# Side chains at the interface of an Aurora kinase minibinder

Aurora kinase is a serine/threonine kinase that regulates cell division. The site considered here spans several strands and nearby loops, mixing aromatic, aliphatic and polar side chains. The binder is a three-helix protein of 65 residues.

Target sequence: MAGAPRTTDADLRLRTKTAEAVNRNRMPPPPPPPVPQNRPPCRRDSTDAKPQRLHLGLFEIGRPLGKGKFGRVYLVKHRQSGFLCALKVLEKAQIARENAEVHVRREIEVHGVLRHPGVLGFYNWFHDSRRIYLILEYAAGGELYRSLQKEGRFPERRAAKYAAQVAAALRYLHSKNVMHRDIKPENILVGLYGELKLADFGYSVHSPSNRRDTLCGTLDYLPPEMLAASKADYSRAIDQWTLGVLTYEFLTGEAPFEDSPLSTKRRIVSGDMKPLPASVSREAKDFVHSLLVLDPSKRLSFDDALEHPWILKHCDAE

Starting binder: MKKKLMKDYREYLAAIQEIMRAPLTEEERKKKIKELKKKFPELLKVLDKLWEEQMKEYRKAGGED

Predicted structure:
């Protein structure tokens, strides 16, 4: 039986509680709680009789890694093994306040069954009276967004290797009938050896902390069919579009339709992308243009993307 | 990049997931962890060093400004 948490002990339905203050970047890490062996089993006993439940006391809590919508992410060390994980802490009160119980449950169910080198590892989850805890792979390289911001843009060889990794991961997700729908540099992590890891599956992600309420970073990645007024069914091809936007940003450091919010929406719908600089190779331009196509049915498939001349030139094999 | 360490890391991650998901008794978990530590000693040294570096940077930032 692959990956499913124990449903009876893992009831994700949370009660509405008084709103807890939204966690800020500066909140100190919580002390490791003593997890009481709360309920002794009805019959006695011995450690050999029952599986050990996961609980917070199994981990040494380290530094915060970031802030999510419902709480914080911490670097942790599993005490018995010494291995490193990320622990995503979700406040049940905040989830209830946002009416996000179904969304959180879906994240756990979808992410928990995925196994691919380009997808952030999801190890397990547990909860206590106040919080839900996701045990995740620690991606030592942090957010790809930080690397892109620091370097401005990536050389084409690196951009092509990254595009191939994302394409392979998205192809895997599609083979599992999963659409990510929110691929952007903030949701891609970098592993210990520089490999890319897709994260944040199917749930809203925190905007960059400096949202300034008017900056629509997420808008820059939306395909035209999601901006159309009709209730048109959008397909998995939204992820091909997003790969195109991402690749453009790798190559230039900017989003292809970036403008004021209203102008960005108009540019996306009309396909009015900013030209790629002359210094970008013909093959790279063709790769991006083959993905940023208004008609979703005409977008480059992930199979063809992984065989594209630009990818083959810079990568050894798919 | 060292291809062997990358392969070891993938096996390590898969093993962690297995250990974390399985409904193991305390003794079963200890046994599986012991076997895992024997299998990847060089990787564990890398991870210990990484933990130390991350905690050092955190303490420096939190303690000074």
């Amino acid at each position: 039986m692959a990956g499913a948490p124990r449903t009876t002990d893992a009831d994700l339905r949370l009660r509405t509680k008084t709103a807890e203050a939204v966690n800020r970047n500066r909140m100190p890490p919580p002390p490791p709680p003593p997890v009481p062996q709360n309920r002794p089993p009805c019959r006695r006993d011995s450690t050999d009789a029952k599986p050990q439940r996961l609980h917070l006391g199994l981990f040494e809590i380290g530094r915060p890694l970031g802030k999510g919508k419902f709480g914080r992410v911490y670097l942790v060390k599993h005490r018995q093994s010494g291995f490193l994980c990320a622990l995503k802490v979700l406040e049940k009160a905040q989830i209830a306040r946002e009416n996000a119980e179904v969304h959180v449950r879906r994240e756990i169910e979808v992410h928990g069954v995925l196994r691919h080198p380009g997808v952030l590892g999801f190890y397990n989850w547990f909860h206590d009276s106040r919080r839900i805890y996701l045990i995740l792979e620690y991606a030592a390289g942090g957010e790809l967004y930080r690397s892109l911001q620091k370097e401005g843009r990536f050389p084409e060889r690196r951009a092509a290797k990254y595009a191939a990794q994302v394409a392979a991961a998205l192809r895997y997700l599609h083979s599992k009938n999963v659409m990510h729908r929110d691929i952007k540099p903030e949701n891609i992590l970098v592993g210990l050896y520089g490999e890319l890891k897709l994260a944040d599956f199917g749930y809203s992600v925190h905007s960059p902390s400096n949202r300034r309420d008017t900056l629509c970073g997420t808008l820059d990645y939306l395909p035209p069919e999601m901006l159309a007024a009709s209730k048109a069914d959008y397909s998995r091809a939204i992820d091909q579009w997003t790969l195109g936007v991402l690749t453009y940003e790798f190559l230039t450091g900017e989003a292809p339709f970036e403008d004021s919010p209203l102008s960005t929406k108009r540019r996306i719908v009309s396909g009015d992308m900013k030209p790629l600089p002359a210094s970008v190779s013909r093959e790279a331009k063709d790769f991006v243009h083959s993905l940023l196509v208004l008609d979703p049915s005409k977008r480059l498939s992930f199979d063809d993307a992984l065989e594209h001349p630009w990818i083959l030139k810079h990568c050894d094999a798919e | 990049m060292k291809k062997k360490l990358m392969k070891d890391y993938r096996e390590y991650l898969a093993a962690i997931q297995e250990i974390m998901r399985a409904p193991l008794t305390e003794e079963e978990r200890k046994k599986k962890i012991k076997e895992l530590k024997k299998k990847f000693p060089e990787l564990l040294k890398v991870l210990d060093k990484l933990w130390e570096e991350q905690m050092k940077e955190y303490r420096k930032a939190g303690g000074e400004d």

All structures and binding effects described here are computed rather than measured. Each step mutates the working design, the best variant so far, and is compared with it. Mutated residues always belong to the binder, and their contact partners to the target.

## 1. Positions 6 and 54

We change methionine 6 to valine and glutamine 54 to histidine. Met6, in helix 1, rests on Tyr193; Gln54, in helix 3, hydrogen-bonds to Arg63 and touches Leu75.

For this variant, predicted affinity rises, and both mutations are kept. Val6 only grazes Tyr193, His54 retains glutamine's partners, and binder Lys37 gains a hydrogen bond to the target's Ser81 backbone. Neither mutation can be credited alone.

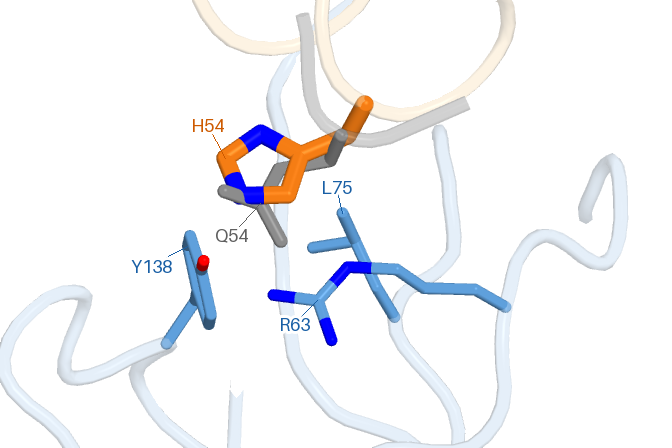
Glutamine 54 (gray) to histidine (orange), with target Arg63, Leu75 and Tyr138 in blue. Each close-up shows one of several predicted models, with close polar atoms joined by dashes; the discussion ignores those that don't recur across predictions.

## 2. Positions 50 and 54

In helix 3, we mutate leucine 50 to phenylalanine and histidine 54 to arginine. Leu50 lies against Tyr138, and His54 against Arg63 and Leu75.

Once these are introduced, predicted binding becomes far weaker, so both are dropped. Phe50 meets Ala140 and Leu192, while Arg54 trades Arg63 for a hydrogen bond to Tyr138. Excess bulk at 50 or repulsion between the arginines may be responsible.

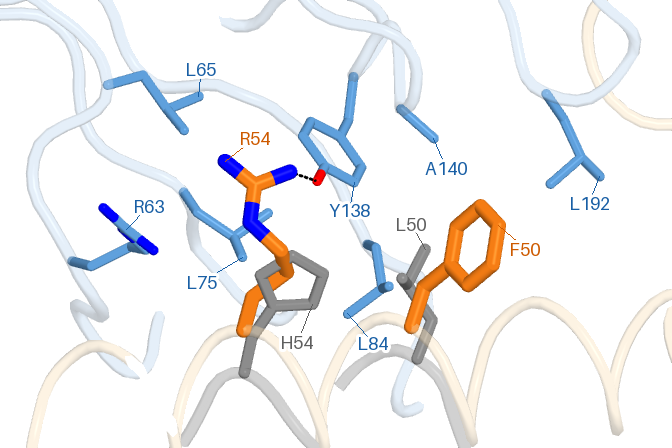
Leucine 50 to phenylalanine and histidine 54 to arginine, with target Arg63, Tyr138, Ala140 and Leu192.

## 3. Positions 33 and 54

This step changes isoleucine 33 to glutamine and histidine 54 to tryptophan. Ile33, in helix 2, contacts Ser81 and Phe83; His54 hydrogen-bonds to Arg63.

So mutated, the binder is expected to bind far less strongly, and neither change stays. Gln33 bonds to the Ser81 backbone but leaves Phe83; Trp54 packs broadly but lacks the Arg63 hydrogen bond. Either loss could matter.

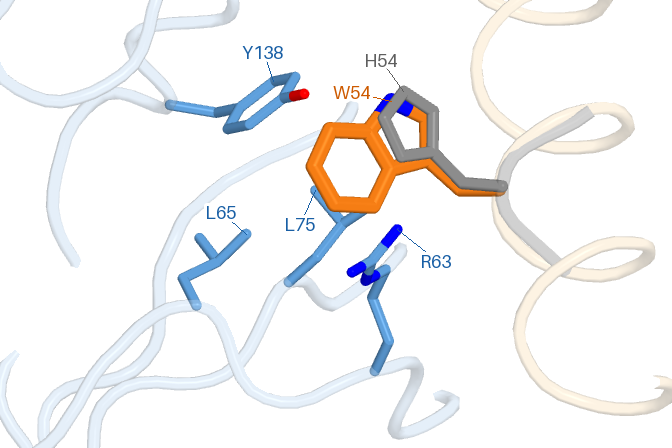
Histidine 54 to tryptophan, with target Arg63, Leu65, Leu75 and Tyr138.

## 4. Positions 13 and 21

In helix 1, we change leucine 13 to tyrosine and arginine 21 to valine. Leu13 touches Glu137; Arg21 hydrogen-bonds to the backbone of Gly112, Leu114 and Phe122.

With these present, modelled binding appears unaffected, and the working design stands. The binder shifts, with Tyr13 against Phe83 and Tyr123 and Val21 brushing Pro51. The new aromatic packing may simply replace what binder Ile16 loses on the same rings.

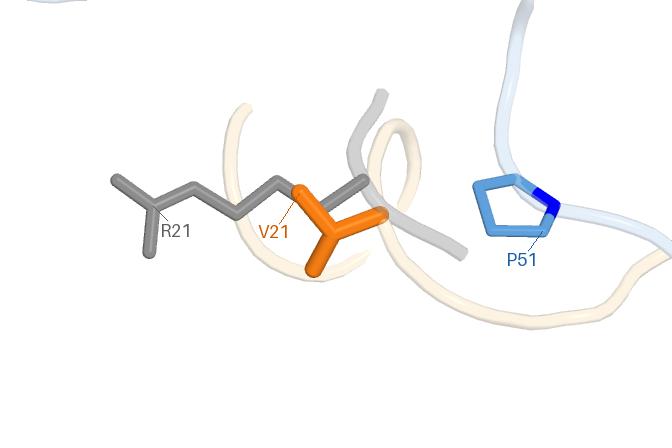
Arginine 21 to valine near target Pro51, with the old binder overlaid on the new pose.

## 5. Position 18

We mutate glutamate 18 to lysine. Glu18, in helix 1, makes glancing contact with Arg115.

Predicted affinity falls, so glutamate stays. Lys18 finds no lasting partner. A likely reason is that reversing the charge turns a loose attraction to Arg115 into repulsion.

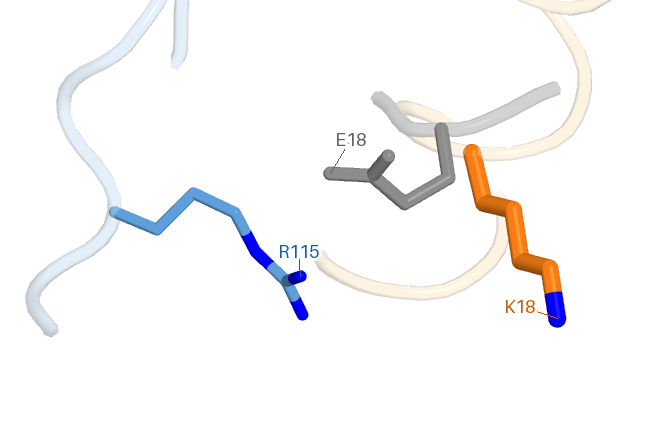
Glutamate 18 to lysine, with target Arg115.

## 6. Position 21

Next is arginine 21 to glycine. Besides its hydrogen bonds, Arg21 leans on Tyr123 and sits close to positively charged Arg115.

Once glycine is introduced, computed binding is neither tighter nor weaker, and arginine remains. Gly21 only skims Tyr123 and Asn124. Relief of charge repulsion may offset the lost contacts.

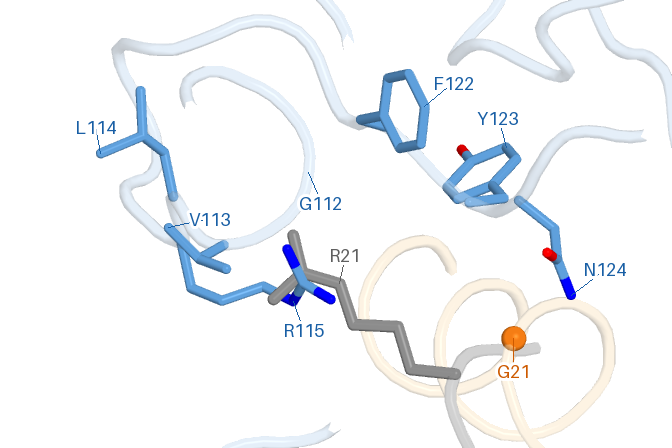
Arginine 21 to glycine, with target Arg115, Phe122, Tyr123 and Asn124.

## 7. Position 20

We change methionine 20 to glycine, near the end of helix 1. Met20 rests on Tyr123, and its backbone hydrogen-bonds to Asn124.

With this change, the binder is predicted to bind more strongly, and Gly20 joins the working design. The binder resettles: Gly20 forms a backbone-to-backbone hydrogen bond with Gln52, binder Tyr9 reaches target Phe83, and binder Tyr12 bonds to the target's Ser81 backbone. Removing the side chain plausibly makes room for this arrangement.

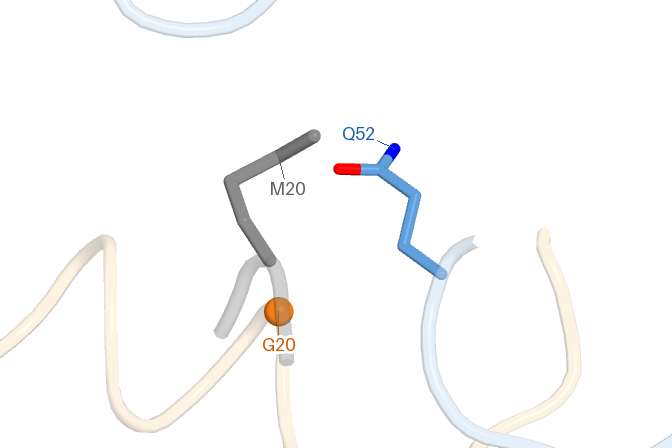
Methionine 20 to glycine near target Gln52, with the old binder overlaid on the new pose.

## 8. Positions 29 and 37

In helix 2, we mutate arginine 29 to glutamine and lysine 37 to serine. Arg29 bonds to the Lys50 backbone and contacts Gln52; Lys37 brushes Gln80 and Ser81.

In their presence, modelled binding appears greatly diminished, and both are discarded. Gln29 bonds to Gln52, Ser37 has no stable partner, and the new contacts of binder Tyr9 and Tyr12 disappear. Shorter side chains may be unable to hold that pose.

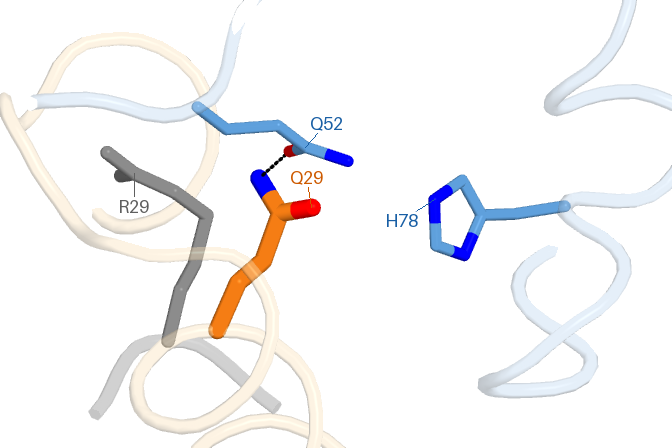
Arginine 29 to glutamine near target Gln52 and His78, with the old binder overlaid on the new pose.

## 9. Positions 26 and 54

We change glutamate 26 to histidine and histidine 54 to glutamate. Glu26, in helix 2, grazes Gln52 and Gln80; His54 bonds to the side chain and backbone of Arg63.

Predicted affinity stays level, and neither mutation is kept. In a shifted pose, His26 remains peripheral, while Glu54 makes a salt bridge with Arg63 and a hydrogen bond to Tyr138. These may be worth about as much as the bonds they replace.

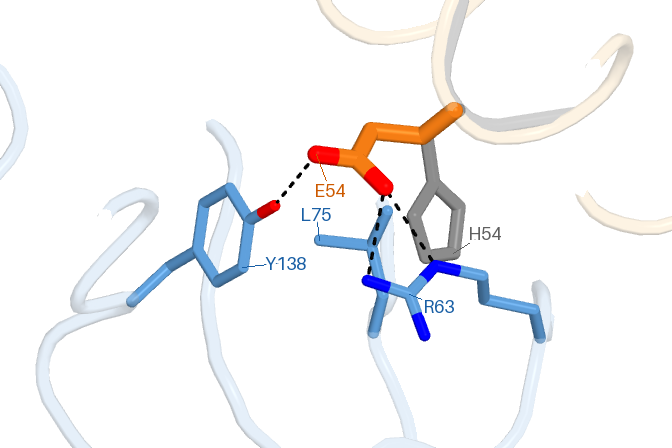
Histidine 54 to glutamate near target Arg63, Leu75 and Tyr138, with the old binder overlaid on the new pose.

## 10. Position 21

The mutation is arginine 21 to isoleucine. In the current pose, Arg21 only brushes Pro51.

Once isoleucine is introduced, predicted binding becomes weaker, so arginine stays. Ile21 packs against Tyr123 and pairs with its backbone, but binder Tyr9 leaves target Phe83 and binder Tyr12 leaves target Ser81. Valine and glycine are tolerated in the earlier Met20 design, so the cost here may come from undoing the Gly20 arrangement.

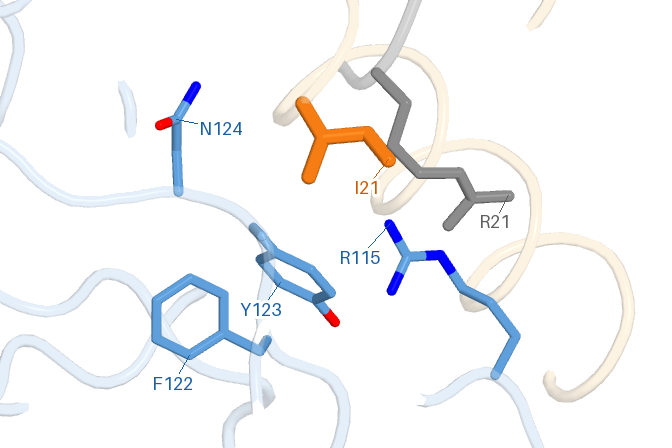
Arginine 21 to isoleucine near target Arg115 and Tyr123, with the old binder overlaid on the new pose.

## 11. Positions 51 and 65

We mutate tryptophan 51 to aspartate and aspartate 65 to glutamine. Trp51, in helix 3, covers Glu60, Gly62, Leu75, Val76, Lys77 and Leu84; terminal Asp65 has no regular partner.

So changed, the binder is expected to bind far less strongly, and both are rejected. The variant cannot be placed reliably on the target. Replacing a broad aromatic ring with a small charged group is the likelier cause, though it is not tested alone.

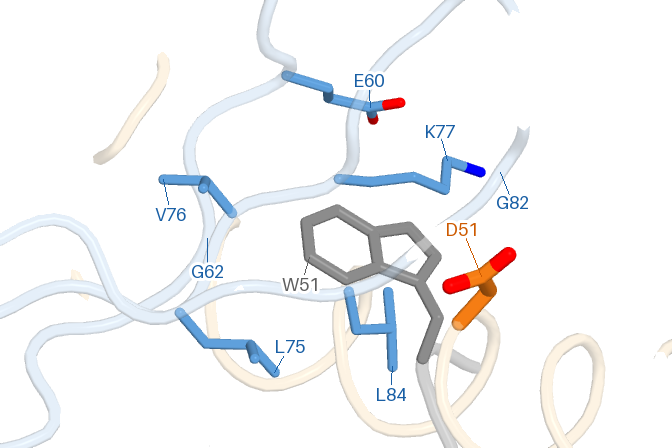
Tryptophan 51 to aspartate near target Glu60, Leu75, Lys77 and Leu84, with the variant overlaid on the earlier pose.

## 12. Positions 9 and 54

This step changes tyrosine 9 to histidine and histidine 54 to glutamine. Tyr9, in helix 1, contacts Phe83 and Leu192; His54 engages Arg63 and Leu75.

With this pair present, modelled binding appears enhanced, and both carry forward. His9 touches Phe83 and Tyr193, Gln54 bonds to Arg63 and Tyr138, and binder Leu50 gains target Leu84 and Tyr138. Similar helix 3 contacts bring no gain in step 9, so His9 may contribute, but the effects are not separated.

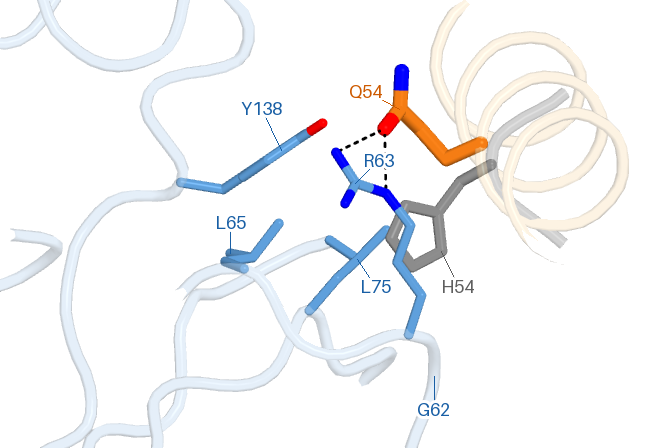
Histidine 54 to glutamine, with target Arg63, Leu75 and Tyr138.

## 13. Position 55

We mutate methionine 55 to leucine. Met55, in helix 3, lies over Gly62.

Predicted affinity holds level, and methionine stays. Leu55 covers the same glycine, suggesting that either nonpolar side chain can fill this space.

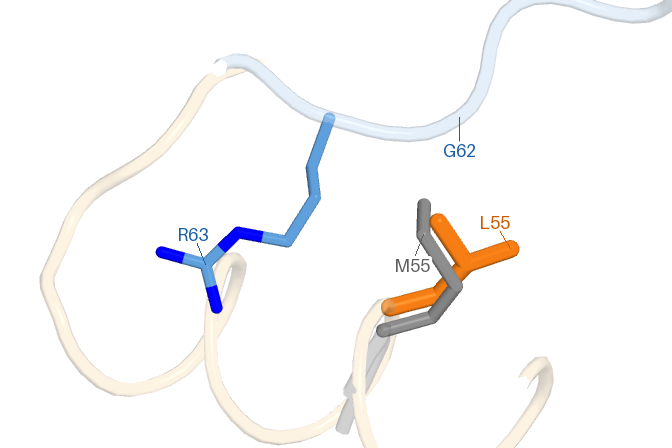
Methionine 55 to leucine, with target Gly62 and Arg63.

## 14. Positions 54 and 58

We change glutamine 54 to glutamate and tyrosine 58 to aspartate. Gln54 bonds to Arg63 and Tyr138; Tyr58, a helical turn along, rests on Arg63 and Pro64.

Once both are introduced, computed binding is neither tighter nor weaker, and the working design stands. Glu54 forms a salt bridge with Arg63, while Asp58 touches Arg63 but not Pro64. Charge attraction may balance the lost packing.

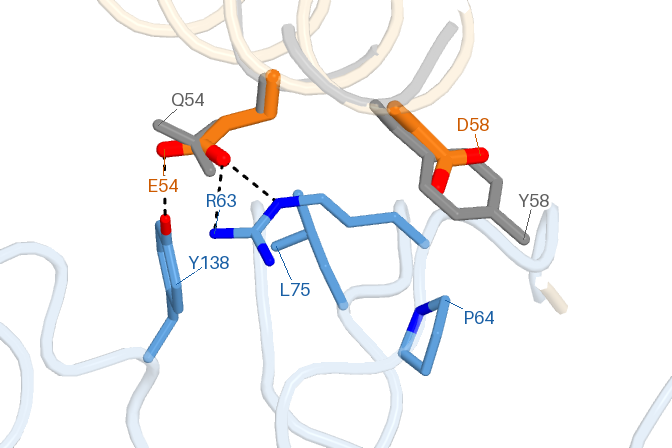
Glutamine 54 to glutamate and tyrosine 58 to aspartate, with target Arg63, Pro64, Leu75 and Tyr138.

## 15. Positions 30 and 58

We mutate lysine 30 to tyrosine and tyrosine 58 to asparagine. Lys30, in helix 2, skims Gln80; Tyr58 covers Arg63 and Pro64.

So altered, the binder is predicted to bind less strongly, and neither change is kept. Tyr30 meets Gln80 and Ser81, Asn58 loses Pro64, and a shift takes binder Tyr12 off target Ser81. The cost may lie in that shift, or in losing the ring at 58 without a compensating charge.

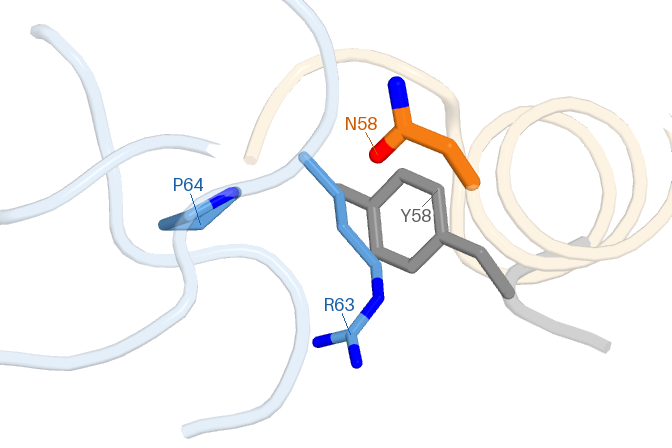
Tyrosine 58 to asparagine, with target Arg63 and Pro64.

## 16. Positions 9 and 25

We change histidine 9 to arginine and threonine 25 to histidine. His9 contacts Phe83 and Tyr193; Thr25, in a loop, touches Asp48 and Ala49.

In their presence, modelled binding appears unaffected, and neither is adopted. Arg9 keeps Phe83, hydrogen-bonds to Tyr123 and forms a salt bridge with Glu137; His25 adds Thr47. The extra contacts do not explain the level result.

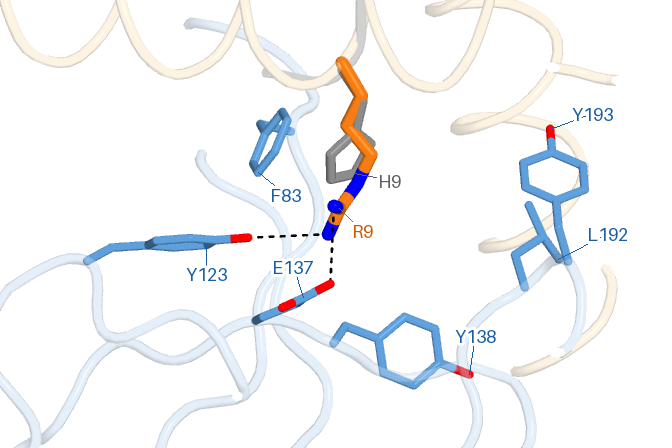
Histidine 9 to arginine, with target Phe83, Tyr123, Glu137 and Tyr193.

## What this target wants

The best design, from step 12, is: MKKKLVKDHREYLAAIQEIGRAPLTEEERKKKIKELKKKFPELLKVLDKLWEEQMKEYRKAGGED

It differs from the start by Val6, His9 and Gly20, with position 54 back at glutamine. Its predicted binding is far stronger than the start's, and its interface is modelled with confidence.

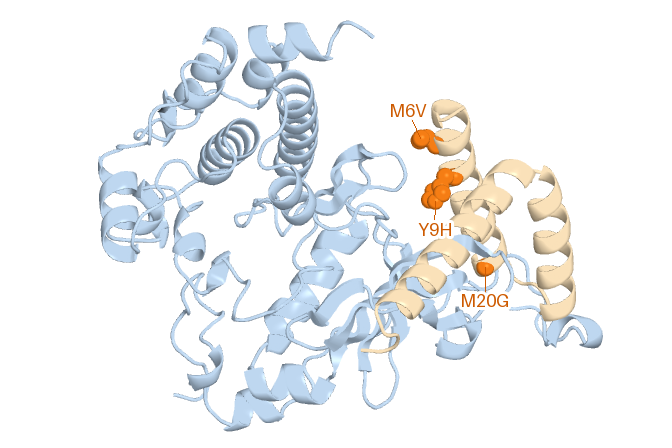
The final complex, with the target pale blue, the binder pale orange and side chains that differ from the start as orange spheres.

On binder helix 3, the predictions favor a large aromatic, Trp51, across the target's strands, flanked by Leu50 and by methionine or leucine at 55. Position 54 suits a hydrogen-bonding partner for target Arg63: glutamine, histidine or glutamate. Tyrosine serves at 58, as does aspartate when paired with Glu54.

On helix 1, they favor His9, Tyr12, Leu13 and Ile16 around target Phe83, and glycine at 20 against the target's Gln52 backbone. From helix 2, long Arg29 reaches the target's Lys50 backbone, while Ile33 and Lys37 rest on target Ser81.

The predictions argue against lysine at 18, isoleucine at 21 alongside Gly20, and other changes that pull binder Tyr12 off target Ser81. On the less certain evidence of paired mutations, they also disfavor aspartate at 51, phenylalanine at 50, arginine or tryptophan at 54, and glutamine at 33.